# Swapping side chains on a nanobody against a TFIIS-type domain

The target was a TFIIS-type domain-containing protein from Halorubraceae.

Target sequence: MSLSEYTGQTPPGFDTHTRIQRINPHQLWDRRGNTTESCINCQSEIRLSERHLIARLSQSPSGDRVTTRYLCDERCTHEWFEHNG

Starting nanobody, numbered sequentially along the chain: QVQLQESGGGLVQAGGSLRLSCAASGHTSSIDNTGWFRQAPGKEREFVGAIDLIIGITSYADSVKDRFTISRDNAKNTVYLEMNNLKPEDTAVYYCAALELTLGYGGGYVKTVYWGQGTQVTVSS

This is the structural model for those sequences.
Amino acid sequence: MSLSEYTGQTPPGFDTHTRIQRINPHQLWDRRGNTTESCINCQSEIRLSERHLIARLSQSPSGDRVTTRYLCDERCTHEWFEHNG
Amino acid sequence: QVQLQESGGGLVQAGGSLRLSCAASGHTSSIDNTGWFRQAPGKEREFVGAIDLIIGITSYADSVKDRFTISRDNAKNTVYLEMNNLKPEDTAVYYCAALELTLGYGGGYVKTVYWGQGTQVTVSS
Repeated sequence: MSLSEYTGQTPPGFDTHTRIQRINPHQLWDRRGNTTESCINCQSEIRLSERHLIARLSQSPSGDRVTTRYLCDERCTHEWFEHNG
Repeated sequence: QVQLQESGGGLVQAGGSLRLSCAASGHTSSIDNTGWFRQAPGKEREFVGAIDLIIGITSYADSVKDRFTISRDNAKNTVYLEMNNLKPEDTAVYYCAALELTLGYGGGYVKTVYWGQGTQVTVSS
């Protein structure tokens, strides 16, 4: 299973100008931090010092406006894109 | 492949300042994190600080917090370590390192760490 299959797709809940630039593993190097974010799929708390995925979303064709979203793992990623609404 | 080159080390008196640079070249688009480490004679290499190149968060070891600052210049693929109010115990070889994370089969993380060659910082009293 490859995360690269999502590159170029518009994720659920975003307008058609928003495209996945890439989804990849991410982890803050300093594991002592308490920084957290919510998974966009399941809303579970993600500690950024621990295993998770980061999605970079381009909001322009040139890729110069990028925002980030977080996902627990590959399962949450596939579920996110399989949303029926 | 990613190559890292540190520069800016040298001899400085206690209370002084230095700025180290870490220039990255090669396939840098997969590098999400850059960190600084140091190794004093007879000691293990220790974490100094890191910057996350995607979300911009920095972090520092307690011993250097409020004295050291990490910043970046994305156009030059360069990360900096600004060291202020230097103390003799800061004497060490300073290494920059870059972290690449990929997924392996089975969903586990594969970590690759690229290291620079190091630059000597000597703080005299």

Every structure here, and every call on whether binding rose, fell or held, was computed rather than measured.

## Round 1: L103W/Y109F

Both swaps were in the binder's CDR3 loop. Leu103 rested against target Leu3, Pro25 and Glu74, while Tyr109 touched target Pro25 and Arg51 and hydrogen-bonded to the backbone of target His52.

With L103W/Y109F in place, predicted affinity was roughly maintained, so the starting design remained the baseline. Trp103 reached target Met1, Ser2 and Leu53 but left Glu74, and Phe109 lacked the hydroxyl for the hydrogen bond. Gains and losses may have cancelled.

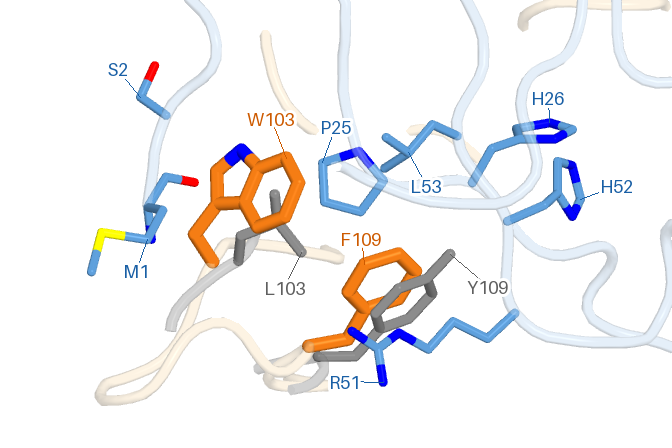
L103W/Y109F, with old side chains in gray, new ones in orange, and target residues including Met1, Pro25 and His52 in blue. Each close-up shows one of several predicted models, with close polar atoms joined by dashes; some don't hold up in repeat predictions, and the text doesn't count them.

## Round 2: S30E/D32Q/L103W

In CDR1, Ser30 had no steady partner, and Asp32 formed a salt bridge with target Arg22 and a hydrogen bond with Asn24. Binder Leu103 again lay against target Leu3, Pro25 and Glu74.

The model's output for S30E/D32Q/L103W was improved binding, and this became the baseline. Glu30 took over the salt bridge, and Gln32 bonded to the backbone of target Pro25. Trp103 kept leucine's contacts and added target Asn24, Leu53 and a hydrogen bond to the Ile23 backbone. Its broad ring and NH donor plausibly helped, though the three swaps share the credit.

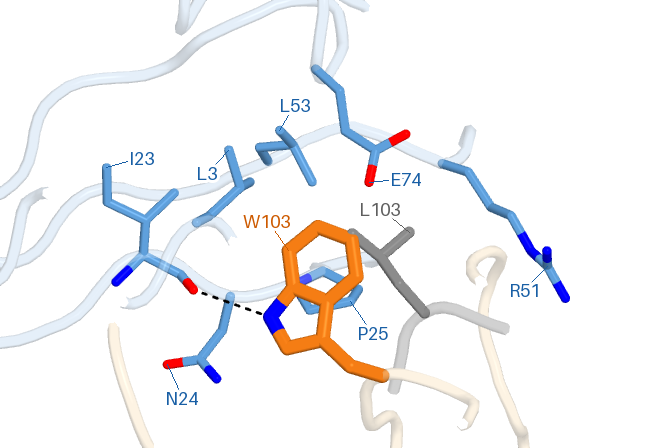
L103W among target Leu3, Ile23, Pro25, Leu53 and Glu74.

## Round 3: D52T/L99V/L101Y

Asp52 in CDR2 hydrogen-bonded to target His26 and touched Leu28. In CDR3, Leu99 leaned on target Trp29, and Leu101 on target Pro25 and His26.

The D52T/L99V/L101Y mutant was expected to bind far less avidly than the baseline and was dropped. The model could not place it reliably on the target, leaving no contacts to explain the loss.

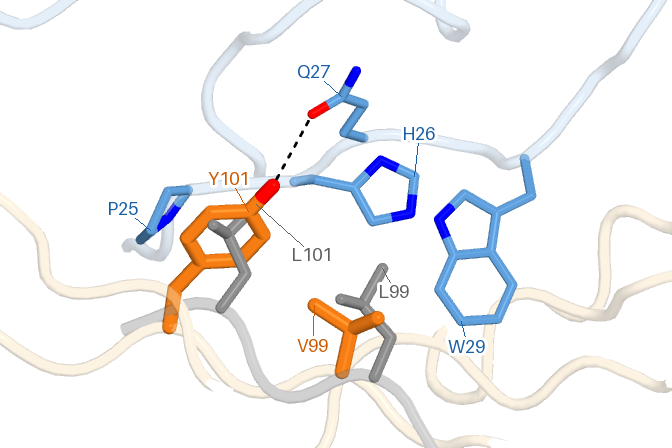
L101Y and L99V beside target Pro25, His26, Gln27 and Trp29.

## Round 4: E30S/T34V

This CDR1 pair reverted Glu30, the partner of target Arg22, and replaced Thr34, which only grazed target Trp29.

The thing to know about E30S/T34V is that it left the predicted interaction about the same, so the baseline kept Glu30 and Thr34. Ser30 lost the salt bridge, Val34 stayed marginal, and Trp103 picked up target Met1 and Ser2. The bridge may be worth little, unless those other changes compensated.

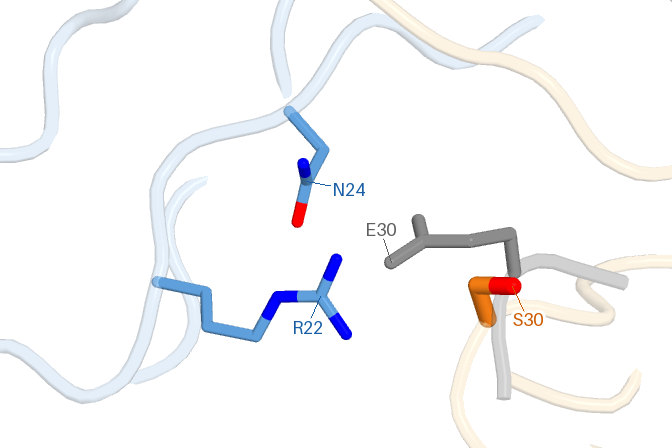
E30S near target Arg22 and Asn24.

## Round 5: L101H/Y109R

Binder Leu101 lay against target Pro25 and His26, and binder Tyr109 against target Pro25 and Arg51.

For L101H/Y109R, the model expected binding to rise, and both swaps joined the baseline. His101 kept leucine's partners. Arg109 formed a salt bridge with target Glu74, touched Leu53 and bonded to the His52 backbone. Those additions may have outweighed the nearby positive charge of target Arg51, although neither swap was tested alone.

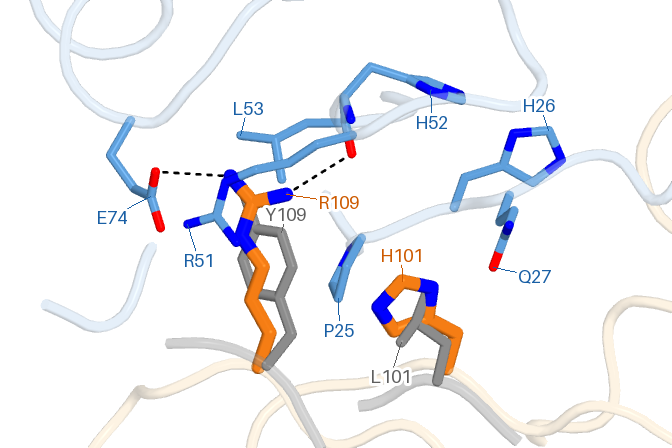
Y109R and L101H with target Pro25, His26, Arg51, His52 and Glu74.

## Round 6: I55Y/L99I

Ile55 in CDR2 brushed target His26, Leu28, Leu48, Ile54, Thr68 and Tyr70. Binder Leu99 touched target Gln27 and Trp29.

The I55Y/L99I variant showed greatly reduced binding in the prediction and was set aside. No dependable complex emerged. Tyrosine might crowd its surroundings, or isoleucine's branch near the backbone might fit poorly at 99, but both are guesses.

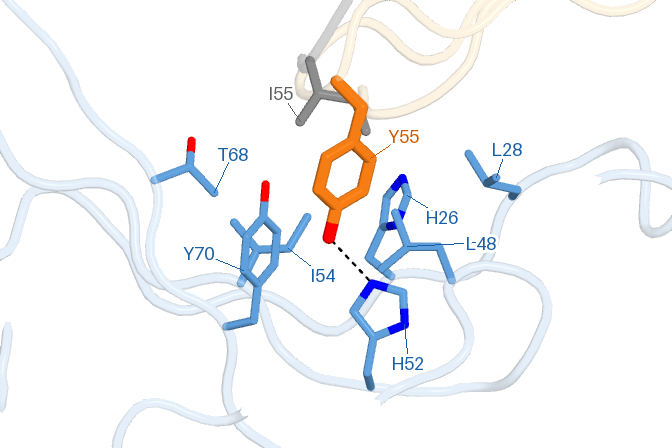
I55Y amid target His26, Leu28, Leu48, Ile54 and Tyr70.

## Round 7: S59E/L99F

Ser59 in CDR2 hydrogen-bonded to target Asp30 and the Arg31 backbone. Binder Leu99 still met target Gln27 and Trp29.

With S59E/L99F in place, predicted affinity worsened sharply, and the baseline stood. Glu59 replaced the bond to target Asp30 with a neighboring negative charge, while Phe99 kept target Trp29 but lost Gln27. Repulsion between the acids is a likely contributor, and the larger ring may have added strain.

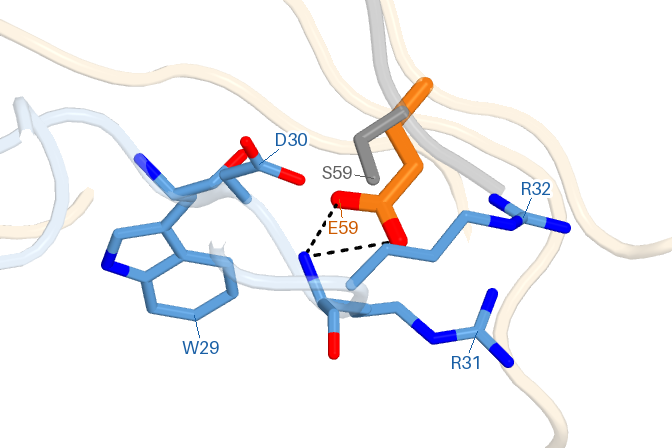
S59E next to target Trp29, Asp30, Arg31 and Arg32.

## Round 8: A97R/L99I

Ala97, at the base of CDR3, sat against target Trp29. Binder Leu99 touched the same residue and target Gln27.

The model's output for A97R/L99I was severely impaired binding, so neither swap was kept. The binder's placement was uncertain. This was the second steep drop involving Ile99, though a long, charged arginine could also be awkward in an alanine's space.

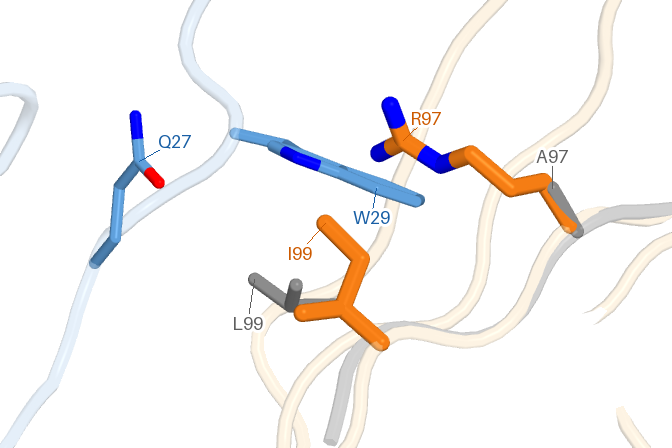
A97R/L99I laid onto the earlier design's pose, beside target Gln27 and Trp29.

## Round 9: N33Q/G56D

Asn33 in CDR1 hydrogen-bonded to the target backbone at Gln27 and Trp29 and also rested on that tryptophan. Gly56 in CDR2 had no lasting contact.

The N33Q/G56D mutant was expected to bind more avidly than the baseline, and replaced it. Gln33 kept both bonds and added contact with target Leu28, while binder Tyr60 regained a backbone bond to target Arg32. Glutamine's extra reach is a plausible reason, but Asp56, which found no partner, could have acted indirectly.

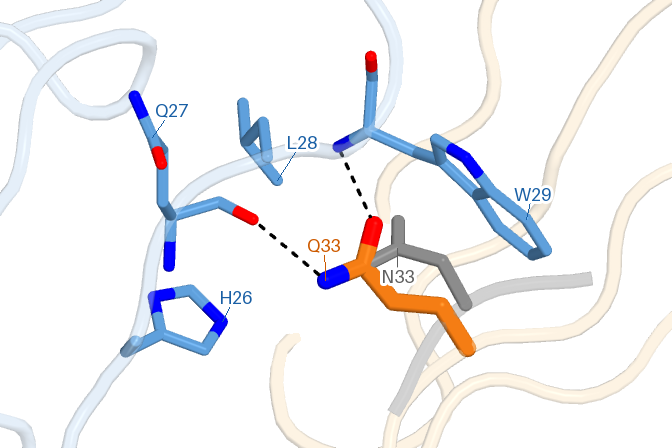
N33Q alongside target His26, Gln27, Leu28 and Trp29.

## Round 10: G35T/D52T

Binder Gly35 skimmed target Trp29, and binder Asp52 bonded to target His26 and touched Leu28.

The thing to know about G35T/D52T is that it greatly weakened the predicted interaction, and it was discarded. As with the earlier Thr52 variant, the model found no convincing arrangement. Threonine may be unable to replace aspartate's hydrogen bond, or position 35 may lack room for a side chain.

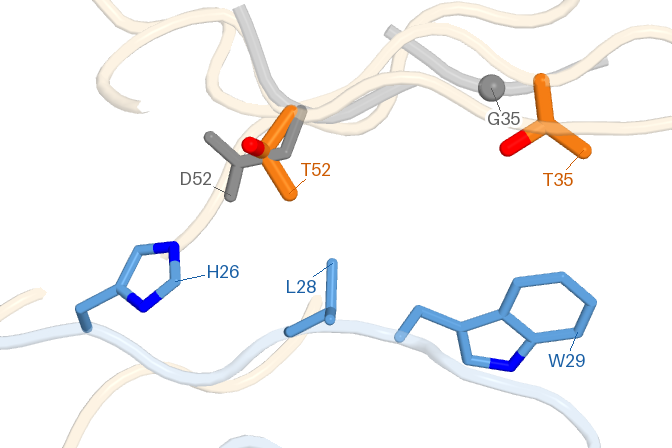
D52T and G35T with target His26, Leu28 and Trp29.

## Round 11: Q32N/A98L

Binder Gln32 bonded to the backbone of target Pro25, while Ala98 in CDR3 hardly reached target Trp29.

For Q32N/A98L, the model expected binding to fall, and the baseline stayed. Asn32 had no steady contact, Leu98 remained peripheral, and binder His101 lost its backbone bond to target Asn24. Asparagine, one carbon shorter than glutamine, probably fell short of its partner, though bulk at 98 may also have mattered.

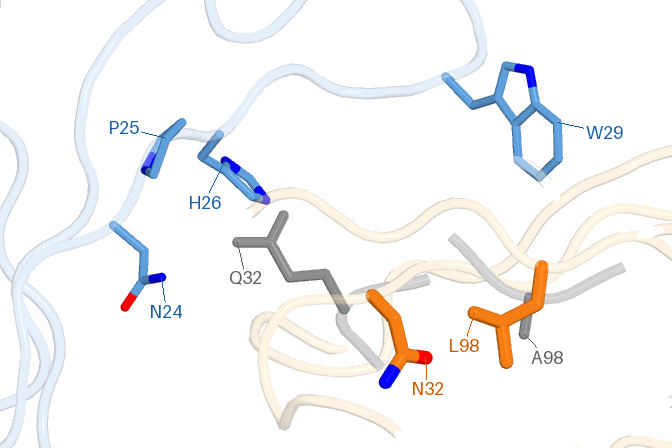
Q32N/A98L near target Asn24, Pro25, His26 and Trp29.

## Round 12: Q32M/A98W

The same two binder residues changed again: Gln32, bonded to target Pro25, and Ala98, at the fringe of target Trp29.

The Q32M/A98W variant showed reduced computed binding and was not kept. Met32 touched target Asn24 and His26 without making the hydrogen bond, Trp98 gained nothing, and binder Lys111 lost a bond to target Gln27. Position 32 may need both length and an amide, but both rounds also enlarged residue 98.

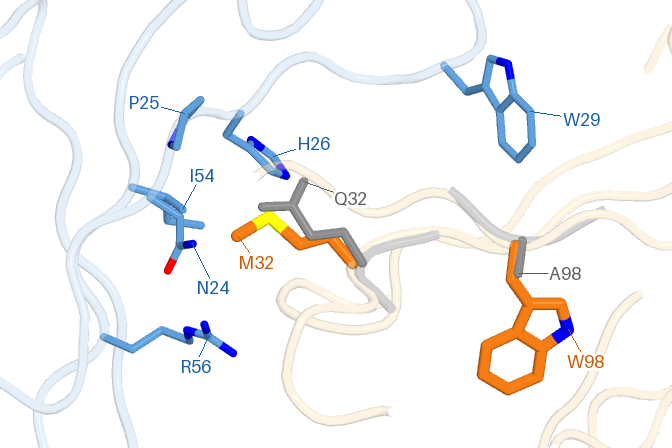
Q32M/A98W with target residues including Asn24, Pro25, His26 and Trp29.

## Round 13: Q32Y/Q33F/H101V

All three binder residues made hydrogen bonds: Gln32 to the target backbone at Pro25, Gln33 to it at Gln27 and Trp29, and His101, through its own backbone, to target Asn24.

With Q32Y/Q33F/H101V in place, predicted affinity worsened steeply, and the baseline was retained. There was no trustworthy structure to inspect, but trading two flexible amides for aromatic rings could have removed bonds while adding bulk.

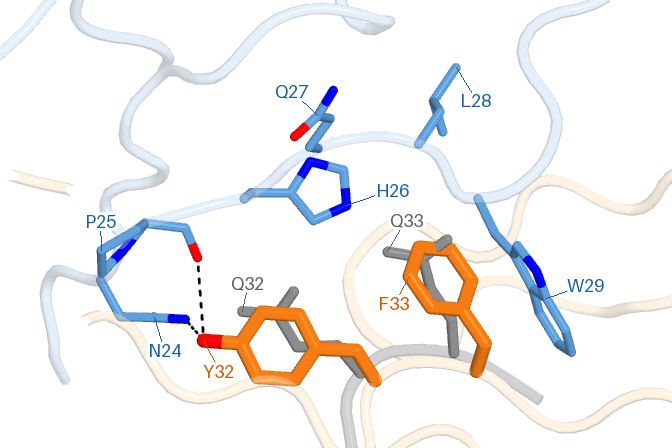
Q33F and Q32Y along the target stretch from Asn24 to Trp29.

## Round 14: T34A/A97L

Binder Thr34 grazed target Trp29, and binder Ala97 lay directly against it.

The model's output for T34A/A97L was impaired binding, so the pair was dropped. Ala34 had no steady contact. Leu97 still met the tryptophan, now joined by binder Phe47 and Ala50, but Gln33 lost its hold on target Leu28 and Trp29. The larger residue at 97 may have nudged the ring from its preferred seat.

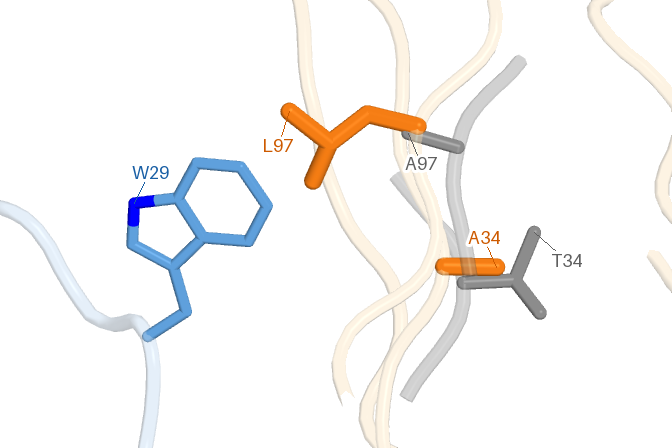
A97L and T34A around target Trp29.

## Round 15: A97R/H101Q

Binder Ala97 touched target Trp29. His101 in CDR3 lay against target Pro25 and His26, its backbone bonded to Asn24.

The A97R/H101Q mutant was expected to bind less avidly than the baseline, which stayed in place. Both new residues kept those contacts, and Gln101 added a bond to the backbone of target Gln27, while binder Phe47 lost target Asp30. The contacts do not readily explain the drop, though burying arginine's charge could be costly.

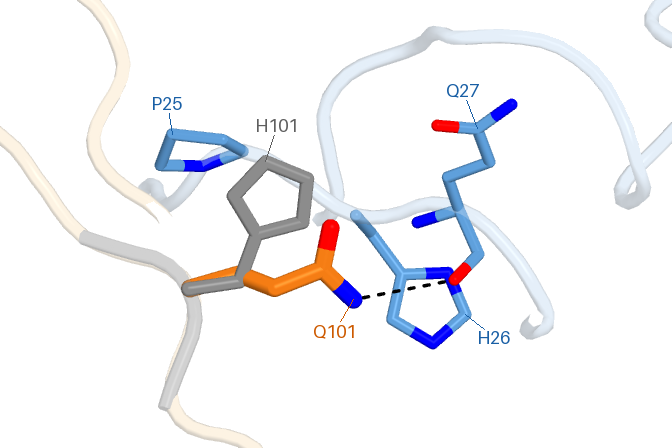
H101Q beside target Pro25, His26 and Gln27.

## Round 16: D52H/V113I

Binder Asp52 bonded to target His26 and touched Leu28, and Val113 in CDR3 flanked target Trp29.

The thing to know about D52H/V113I is that it weakened the modelled interaction, and it was not carried forward. The new histidine still bonded to target His26, and Ile113 still met target Trp29, so the contacts offer little explanation. Aspartate's charge or the smaller size of either original residue may matter.

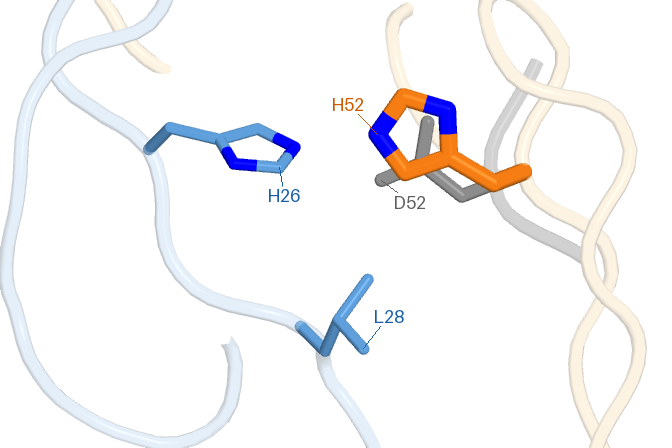
D52H with target His26 and Leu28.

## Round 17: S59G/W103Y/V113E

Binder Ser59 bonded to target Asp30, and Val113 touched target Trp29. Binder Trp103 covered target Leu3, Asn24, Pro25, Leu53 and Glu74 and bonded to the Ile23 backbone.

For S59G/W103Y/V113E, the model expected binding to fall a long way, and the baseline held. Tyr103 retained only target Leu3 and Pro25, while Gly59 and Glu113 scarcely reached their old partners. Losses at three separate sites probably added up.

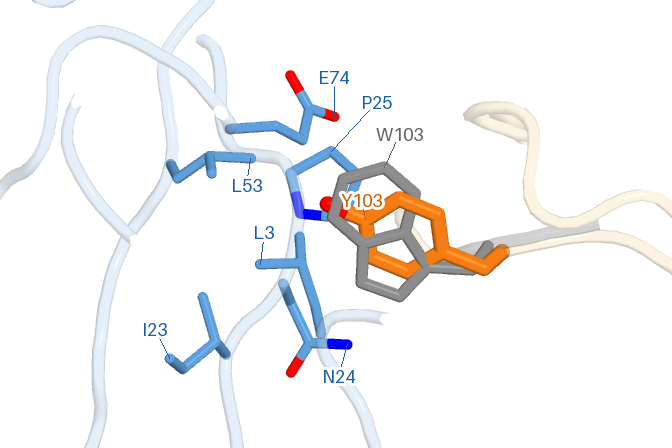
W103Y among target Leu3, Ile23, Asn24, Pro25, Leu53 and Glu74.

## Round 18: G35D/I54L/G107D

Binder Gly35 lightly touched target Trp29, and Gly107 in CDR3 brushed target Glu74. The binder's Ile54, in CDR2, lay against the target's own Ile54 and Arg56.

The G35D/I54L/G107D variant showed much lower predicted binding and was rejected. The binder shifted, Leu54 traded target Arg56 for His26, neither aspartate found a firm partner, and binder Gln33 lost both bonds to the target backbone. Putting charged side chains where glycines had been may have forced the move.

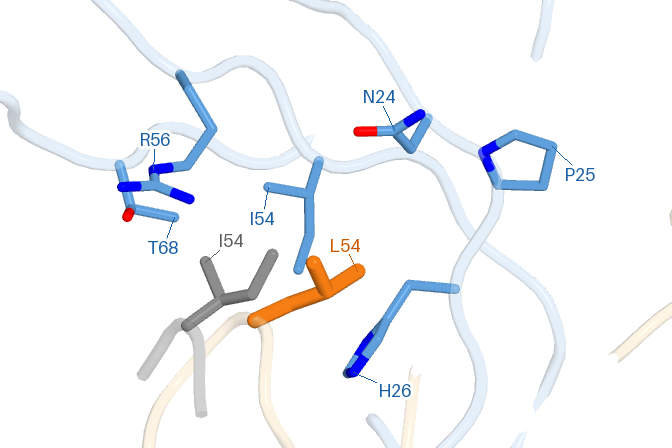
Binder swap I54L near target His26, Ile54 and Arg56.

## The best design: S30E/D32Q/N33Q/G56D/L101H/L103W/Y109R

The best design combined the swaps from rounds 2, 5 and 9. It was predicted to bind far better than the start, with a confidently modelled interface.

Final sequence: QVQLQESGGGLVQAGGSLRLSCAASGHTSEIQQTGWFRQAPGKEREFVGAIDLIIDITSYADSVKDRFTISRDNAKNTVYLEMNNLKPEDTAVYYCAALEHTWGYGGGRVKTVYWGQGTQVTVSS

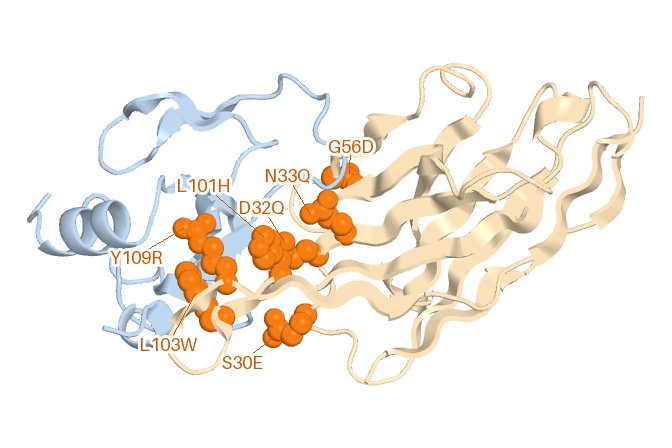
The whole final complex, with the target in pale blue, the binder in pale orange and side chains that differ from the start as orange spheres.

## What this target wants from a binder

The predictions favored a snug, nonpolar seat for target Trp29, built from binder Phe37, Ala97, Leu99 and Val113, with Gly35 nearby. Every variant that changed position 35, 97, 99 or 113 fared worse, even with conservative replacements. Swaps always came in groups, so preferences at single positions remain inferences.

Along the target's Pro25 to Asp30 stretch, the model favored polar side chains of suitable reach: glutamines at binder 32 and 33 for the target backbone, Asp52 for target His26, and a small hydrogen-bond donor, Ser59, for target Asp30. In CDR3 it favored Trp103 spread over target Leu3, Pro25 and Leu53, together with His101 and an Arg109 paired with target Glu74. Binder Asp62 kept its salt bridge to target Arg32 but was never varied, while the one from Glu30 to target Arg22 looked dispensable.

The predictions argued against bulk or charge around target Trp29, an acid facing target Asp30, and giving up the bonds to the target's backbone. Extra contacts alone were no guarantee of better predicted binding.